Designing a minibinder against a Pseudomonas acyl-CoA thioester hydrolase

The target was acyl-CoA thioester hydrolase from Pseudomonas.

Target sequence: MPRHDPIHLLQSSYAFVASVATRYGDLDPQAHINNVAVASIYEEGRSQFLHWLVENAEQTLEPPNRMIAQVTINYISQLYYPSMLTVAASILQIGRSSYRIGQAIFQDGQCCGLCETVVVHSDRQRNMEISASWRKTLLKAAMQH

Starting binder: GEYTVTVPMPYDDDGNTVRLTVTLPDIDDAEEAIAVAKELAKLQFGGIADAEIDDDSITVEKVS

Predicted complex (target, then binder):
């Protein structure tokens, strides 16, 4: 079996893309984008994706009390400067009170890494069910086959 | 080598945790992989989880 699901390695599988430029100051001594900067690139793409989701929601109010419970990062190959990266995002799974965001970084048409983030709706004491309106919005951004 | 490291961080007094998992290529040994993963976990969760990571809770696996 392949180490990574082949669908996750294809930009066309993702509902949303952001463009993020690499920065000279993020280079490590070997002239690669350092691991912390790579994580920040995913965060930028995820923030743009979530903003885009809010703009496509039937309700304009974002639910309070959401948290990130899990982040998984797979570093596959190095990122370079200068480069204009494509940071793709989709919804992989929707649970009762949580959803999973899948992301990939593409450099020159090659997938250089994967990230998954679990977001939980919570009121600080218990998990809160995702509203029907938000569920419809999330479904529109689901990964495509 | 290549290592997968999981860093759980306590979230509340009820035993709930948040966690970061990373797979890092081109790392000399497991101790270096753990150090990198701990830095990334603090970046991701340092604002909402307890500040101190329990080193005994960290798992590391050499991928090959």
């Amino acid at each position: 079996m392949p180490r990574h699901d082949p669908i996750h390695l294809l930009q066309s599988s993702y509902a949303f893309v952001a463009s993020v430029a690499t920065r000279y100051g993020d280079l490590d001594p070997q002239a690669h984008i350092n691991n912390v900067a790579v994580a920040s690139i995913y965060e930028e793409g995820r923030s743009q994706f979530l903003h885009w989701l809010v703009e496509n929601a039937e309700q304009t109010l974002e639910p309070p009390n959401r948290m990130i419970a899990q982040v998984t990062i797979n570093y596959i190959s190095q990122l370079y400067y200068p480069s204009m990266l494509t940071v793709a995002a989709s919804i992989l799974q929707i649970g009762r009170s949580s959803y999973r965001i899948g992301q990939a970084i593409f450099q020159d048409g090659q997938c250089c890494g994967l990230c998954e983030t679990v977001v939980v709706h919570s009121d600080r004491q218990r998990n809160m069910e995702i509203s029907a309106s938000w569920r419809k919005t999330l479904l529109k951004a689901a990964m495509q086959h | 080598g290549e290592y997968t490291v999981t860093v759980p961080m306590p979230y509340d007094d009820d035993g709930n945790t948040v966690r970061l998992t990373v797979t890092l290529p081109d790392i000399d040994d497991a101790e270096e992989a753990i150090a990198v993963a701990k830095e990334l976990a603090k970046l991701q969760f340092g604002g909402i989880a307890d500040a101190e990571i329990d080193d005994d809770s960290i798992t590391v696996e050499k991928v090959s």

Nothing was measured in a lab, so every structure and outcome here is a computer prediction.

1. The first mutant changed Q to N at position 44 of the starting binder, the initial template. This helix glutamine had rested against the target's V71. Predicted affinity turned out far lower. Asparagine only grazed the target's A39, R46 and V71, and binder V22 lost contact with target Y75. The shorter polar side chain probably covered V71 poorly.

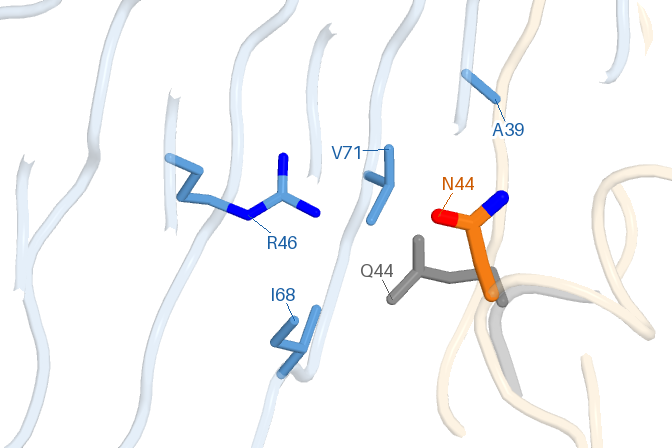
Q to N at position 44 near target A39, R46, I68 and V71, with the old side chain gray, the new one orange and target residues blue. Each close-up shows one of several predicted models, with close polar atoms joined by dashes; the text counts only contacts that most of the models share.

2. Next came F to V at position 45, where the binder's ring lay against target I68 and Q70. Relative to the template, this made the modelled interaction much weaker. The binder could not be placed reliably, so its new contacts were unknown, but valine may have been too small to replace the ring.

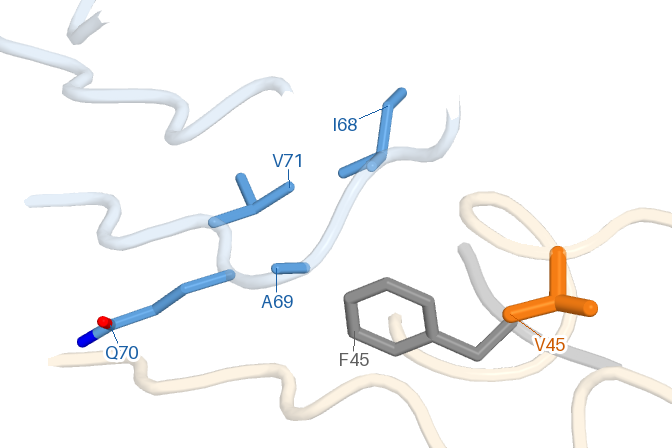
F to V at position 45, with target I68, A69, Q70 and V71.

3. In the binder's second strand, R to I at position 19 replaced a residue that made backbone hydrogen bonds with target A69 and V71 and leaned on Q70. Given this substitution, binding was expected to diminish. The backbone bonds survived, while the Q70 contact disappeared. That loss need not have been the cause, since a branched, greasy side chain may itself have been unwelcome beside polar Q70.

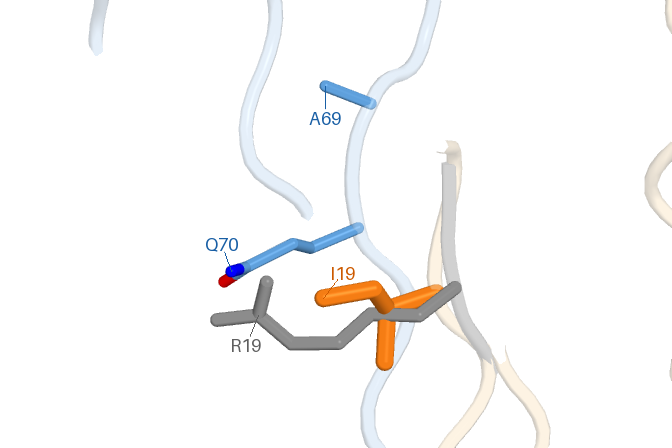
R to I at position 19, with target A69 and Q70.

4. This mutant combined Y to W at position 11, V to M at 18, E to D at 39 and L to N at 40. On the target, the tyrosine had touched M67, the valine A69, the glutamate V36, and the leucine V36 and Y75. The variant lost a great deal of predicted affinity. The first three positions kept their partners and several contacts appeared, but binder N40 traded its packing for a hydrogen bond to target Y75. Losing that nonpolar cover may have hurt, although no substitution was tested alone.

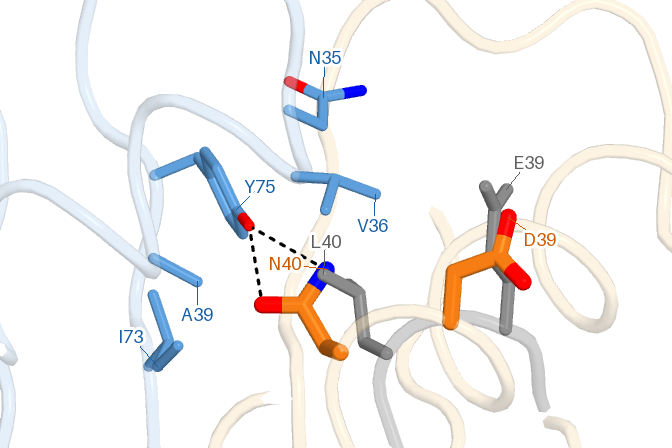
L to N at position 40 and E to D at 39, with target N35, V36, A39, I73 and Y75.

5. The second strand received V to I at position 18, R to K at 19, L to I at 20 and V to I at 22. Between them, the old residues had contacted target A69, Q70, V71 and Y75. Computed affinity came out far lower. No dependable bound arrangement emerged, leaving no contacts to explain why such conservative changes cost so much.

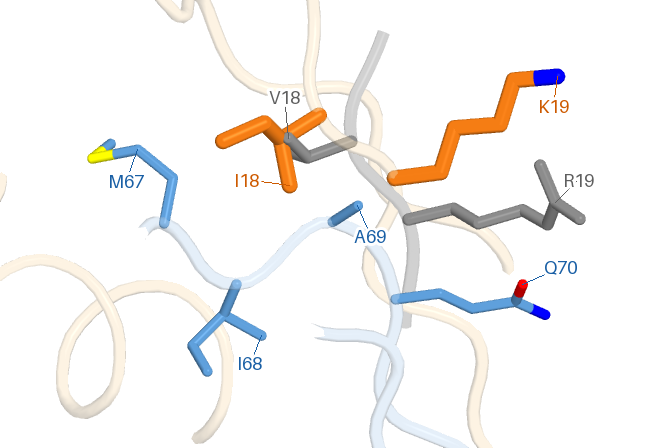
R to K at position 19 and V to I at 18, with target M67, I68, A69 and Q70.

6. T to M at position 17 altered a binder strand residue that only brushed target A69. The predicted interaction was neither noticeably stronger nor weaker, and the template stayed. Methionine made the same glancing contact, suggesting that this position contributed little.

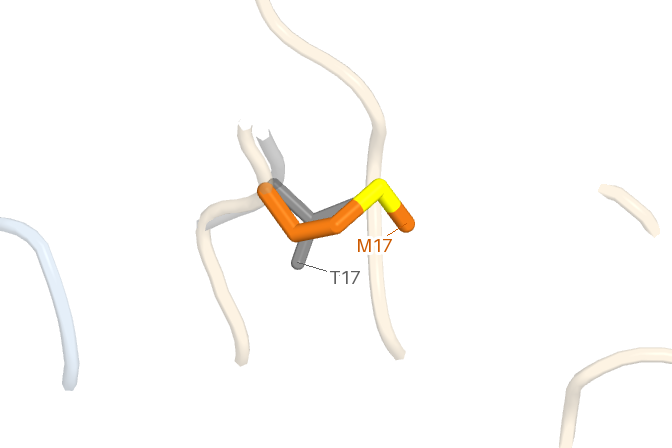
T to M at position 17, with no target residue near enough to draw.

7. Another mutant carried T to H at position 23, L to S at 24, L to V at 40 and V to W at 63. The threonine had bonded to target I73, N74 and Y75. Both leucines had met target Y75, the one at 40 also reaching V36, and the valine had skimmed R3. Expected binding was greatly diminished. Binder H23 and S24 kept their partners, but V40 shifted to target A39, W63 found no stable contact, and E2 lost its salt bridge to target R3. Smaller side chains around target Y75 plausibly contributed, despite new contacts elsewhere.

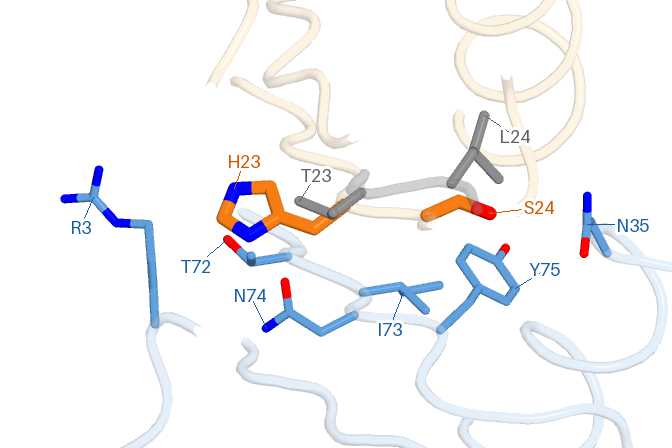
T to H at position 23 and L to S at 24, with target residues including I73, N74 and Y75.

8. Y to K at position 11 was tried with L to F at 20, L to M at 24 and L to I at 40. The tyrosine had covered target M67, while the leucines had touched V36, Y75 and, faintly, V71. This variant suffered a large loss of predicted affinity. Binder F20 reached target V71 and I73, and M24 and I40 still met Y75. However, binder K11 left target M67, and binder E39 left target V36. Uncovering M67 was one possible cause among several.

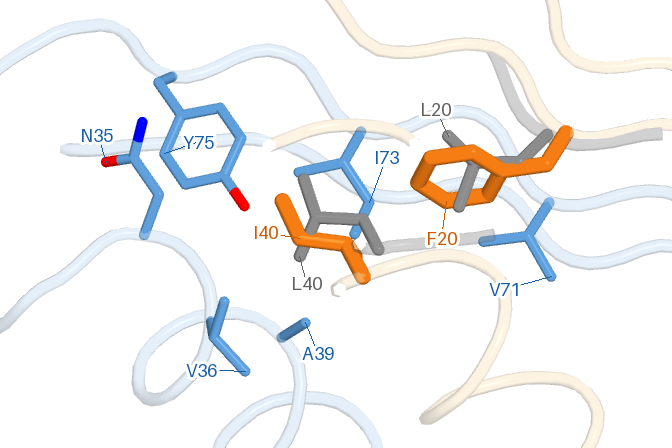
L to I at position 40 and L to F at 20, with target N35, V36, A39, V71, I73 and Y75.

9. L to M at position 20 changed only the binder strand leucine that scarcely reached target V71. Predicted affinity turned out higher, and this mutant became the template. Methionine settled against both V71 and I73 of the target. Its long, flexible side chain probably fitted this hydrophobic surface better than branched leucine did.

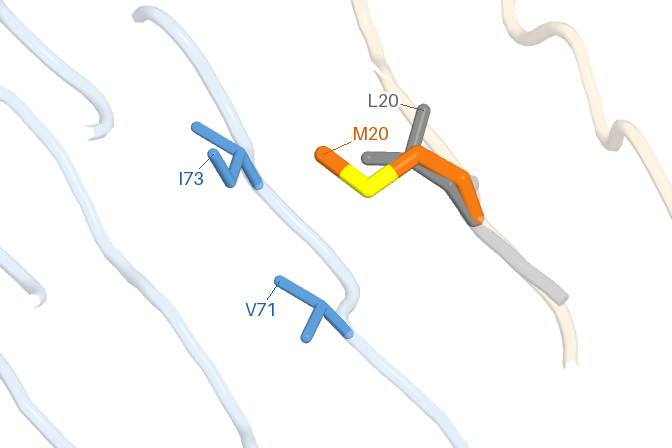
L to M at position 20, with target V71 and I73.

10. On the binder helix, L to H at position 43 replaced a residue resting on target V36. The modelled interaction grew stronger, and the substitution was carried forward. Histidine kept that contact and hydrogen bonded to target S40 and E43, while binder L40 picked up target N35. A ring able both to pack and to bond seemed to suit this partly polar patch.

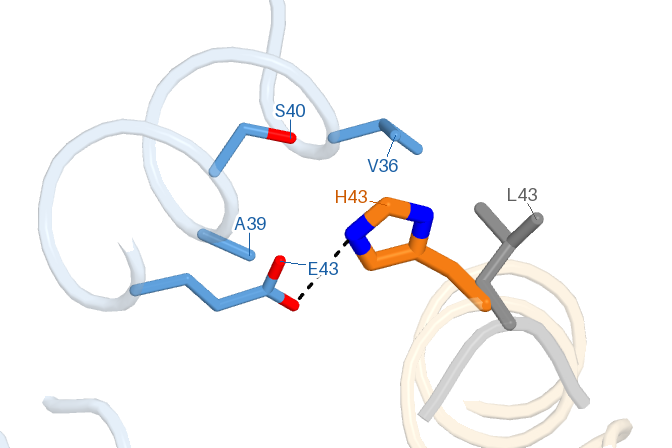
L to H at position 43, with target V36, A39, S40 and E43.

11. The next mutant joined P to I at position 10, E to R at 39, Q to V at 44 and G to R at 46. The glutamate had touched target V36 and the glutamine V71, while the proline and glycine had no lasting partners. Binding was expected to improve, so all four entered the template. Binder R46, in a loop, formed a salt bridge with target E43, and binder V44 kept the V71 contact. The binder's I10 remained unengaged, its R39 only grazed target V36, and its V22, H43 and V63 lost contacts with target Y75, E43 and R3, respectively. The charge pair and the nonpolar valine may have outweighed those losses, but neither was isolated.

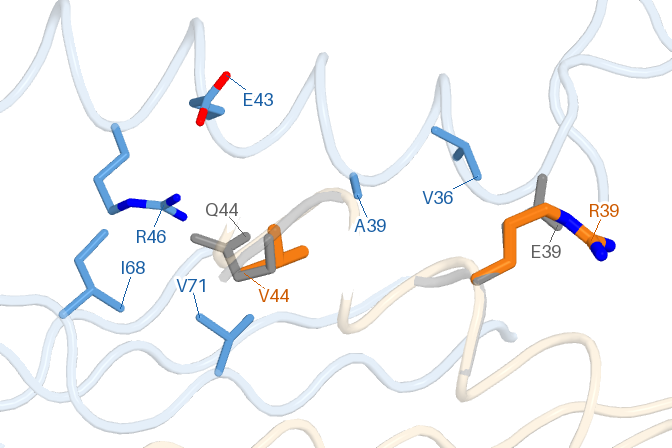
Q to V at position 44 and E to R at 39, with target V36, A39, E43, R46, I68 and V71.

12. H to S at position 43 removed the binder ring that now touched target V36 and bonded to S40. The variant roughly kept its predicted affinity and was not adopted. Serine hardly reached V36, but binder Y11, V22 and F45 gained contacts with target R124, Y75 and V71, respectively, which perhaps compensated.

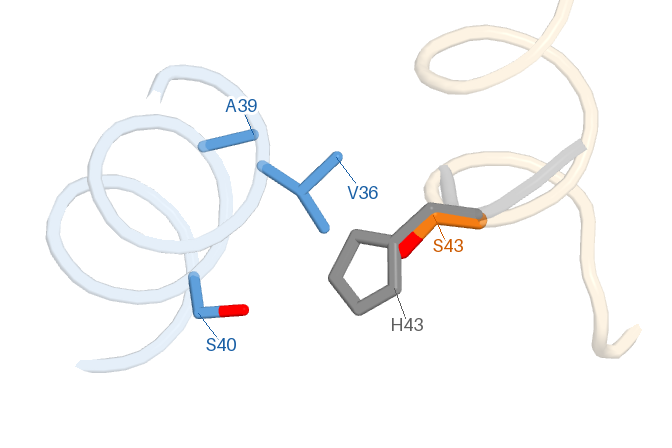
H to S at position 43, with target V36, A39 and S40.

13. H to F at position 43 replaced the same histidine beside target V36 and S40. Computed affinity was essentially unchanged, and histidine stayed. Phenylalanine lay against target V36, A39 and S40 without a hydrogen bond. Histidine's earlier advantage may have faded once binder R46 took over as the partner of target E43.

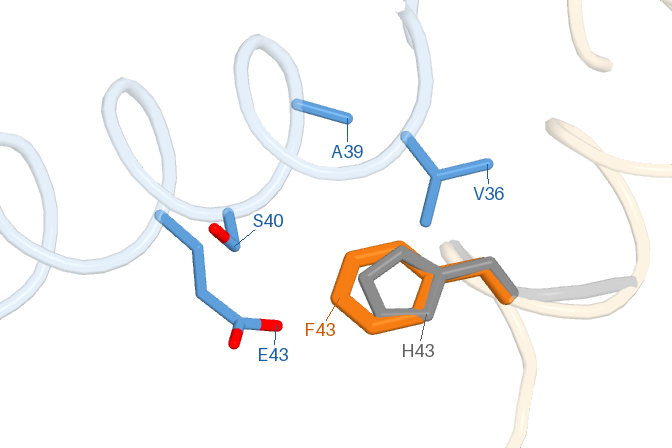
H to F at position 43, with target V36, A39, S40 and E43.

14. This mutant made T to N at position 23, L to R at 40, F to Y at 45 and R to Q at 46. On the target, the threonine had held I73 through Y75, the leucine N35, V36 and Y75, the phenylalanine I68 through Q70, and the arginine E43. The predicted interaction became far weaker. With no trustworthy placement of the binder, the cause stayed unresolved, though disturbing several contact sites together was probably too much.

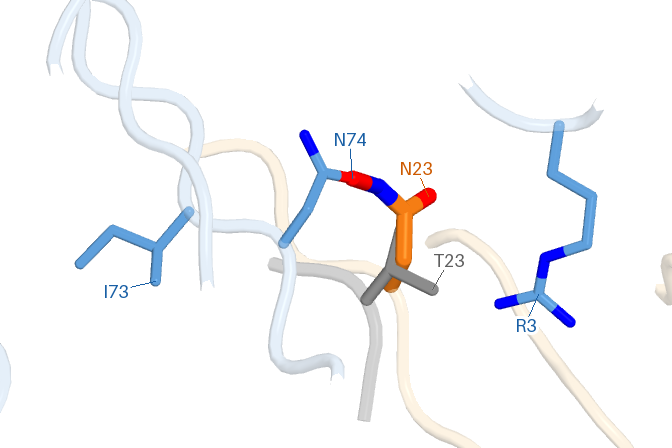
T to N at position 23, with target R3, I73 and N74.

15. R to A at position 19 trimmed a binder arginine that by now both touched and hydrogen bonded to target Q70. Expected binding was about unaltered, and the template was retained. Alanine lost Q70 but preserved the backbone bonds to target A69 and V71. This suggested that the backbone mattered most here, and that the earlier penalty reflected isoleucine itself or the older template.

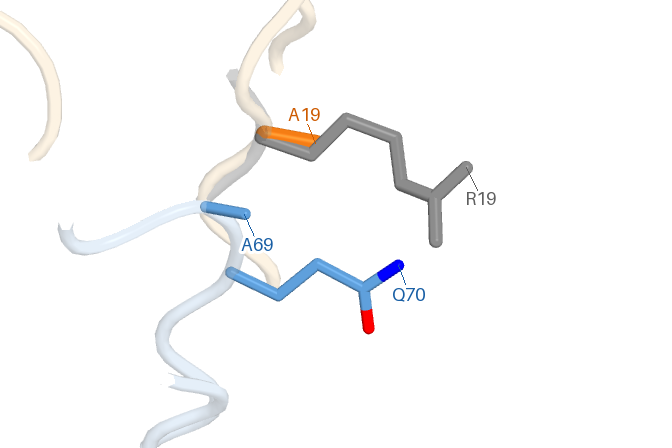
R to A at position 19, with target A69 and Q70.

16. E to D at position 2 came with Y to F at 11, R to E at 39 and L to E at 40. The old glutamate had paired with target R3, the tyrosine had touched M67, the arginine had brushed V36, and the leucine had met N35, V36 and Y75. The variant lost predicted affinity. Binder D2 gave up the salt bridge, although F11 added contacts with target R124, E39 rested on target V36, and E40 hydrogen bonded to target V36 and Y75. The missing bridge or a partly buried charge at position 40 could have been responsible.

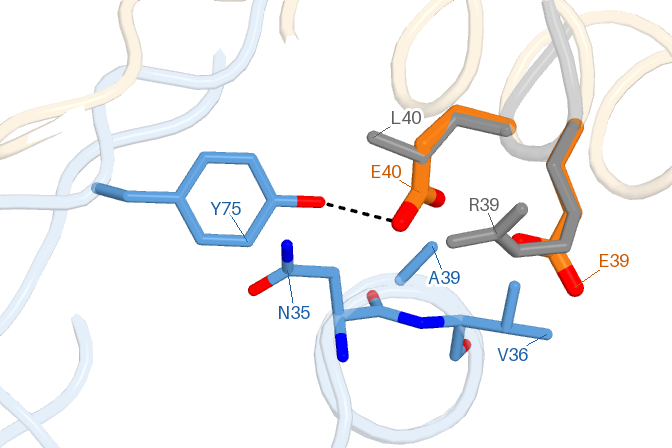
L to E at position 40 and R to E at 39, with target N35, V36, A39 and Y75.

The best design was mutant 11, carrying I10, M20, R39, H43, V44 and R46. It was predicted to bind far better than the starting binder, with a confidently modelled interface.

Final binder: GEYTVTVPMIYDDDGNTVRMTVTLPDIDDAEEAIAVAKRLAKHVFRGIADAEIDDDSITVEKVS

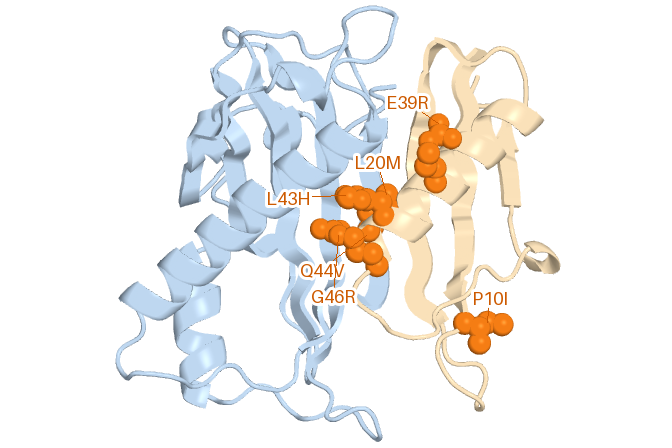
The final complex, with the target pale blue, the binder pale orange and side chains that differ from the start as orange spheres.

Overall, the predictions favored a binder strand that paired with target A69 through Y75 using the backbone of positions 19, 21 and 23. Around it, they favored hydrophobic cover: flexible methionine at 20 for target V71 and I73, leucine at 40 for target V36 and Y75, and phenylalanine at 45 for target I68 through Q70. Less certain, because they came from combined substitutions, were preferences for an aromatic at 11, leucine at 24, valine at 44, and binder charges E2 and R46 opposite target R3 and E43. Histidine helped at binder position 43, which later tolerated serine and phenylalanine. The predictions argued against isoleucine at 19, asparagine at 44 and valine at 45, and every mutant that replaced binder L40 fared worse, though always alongside other changes.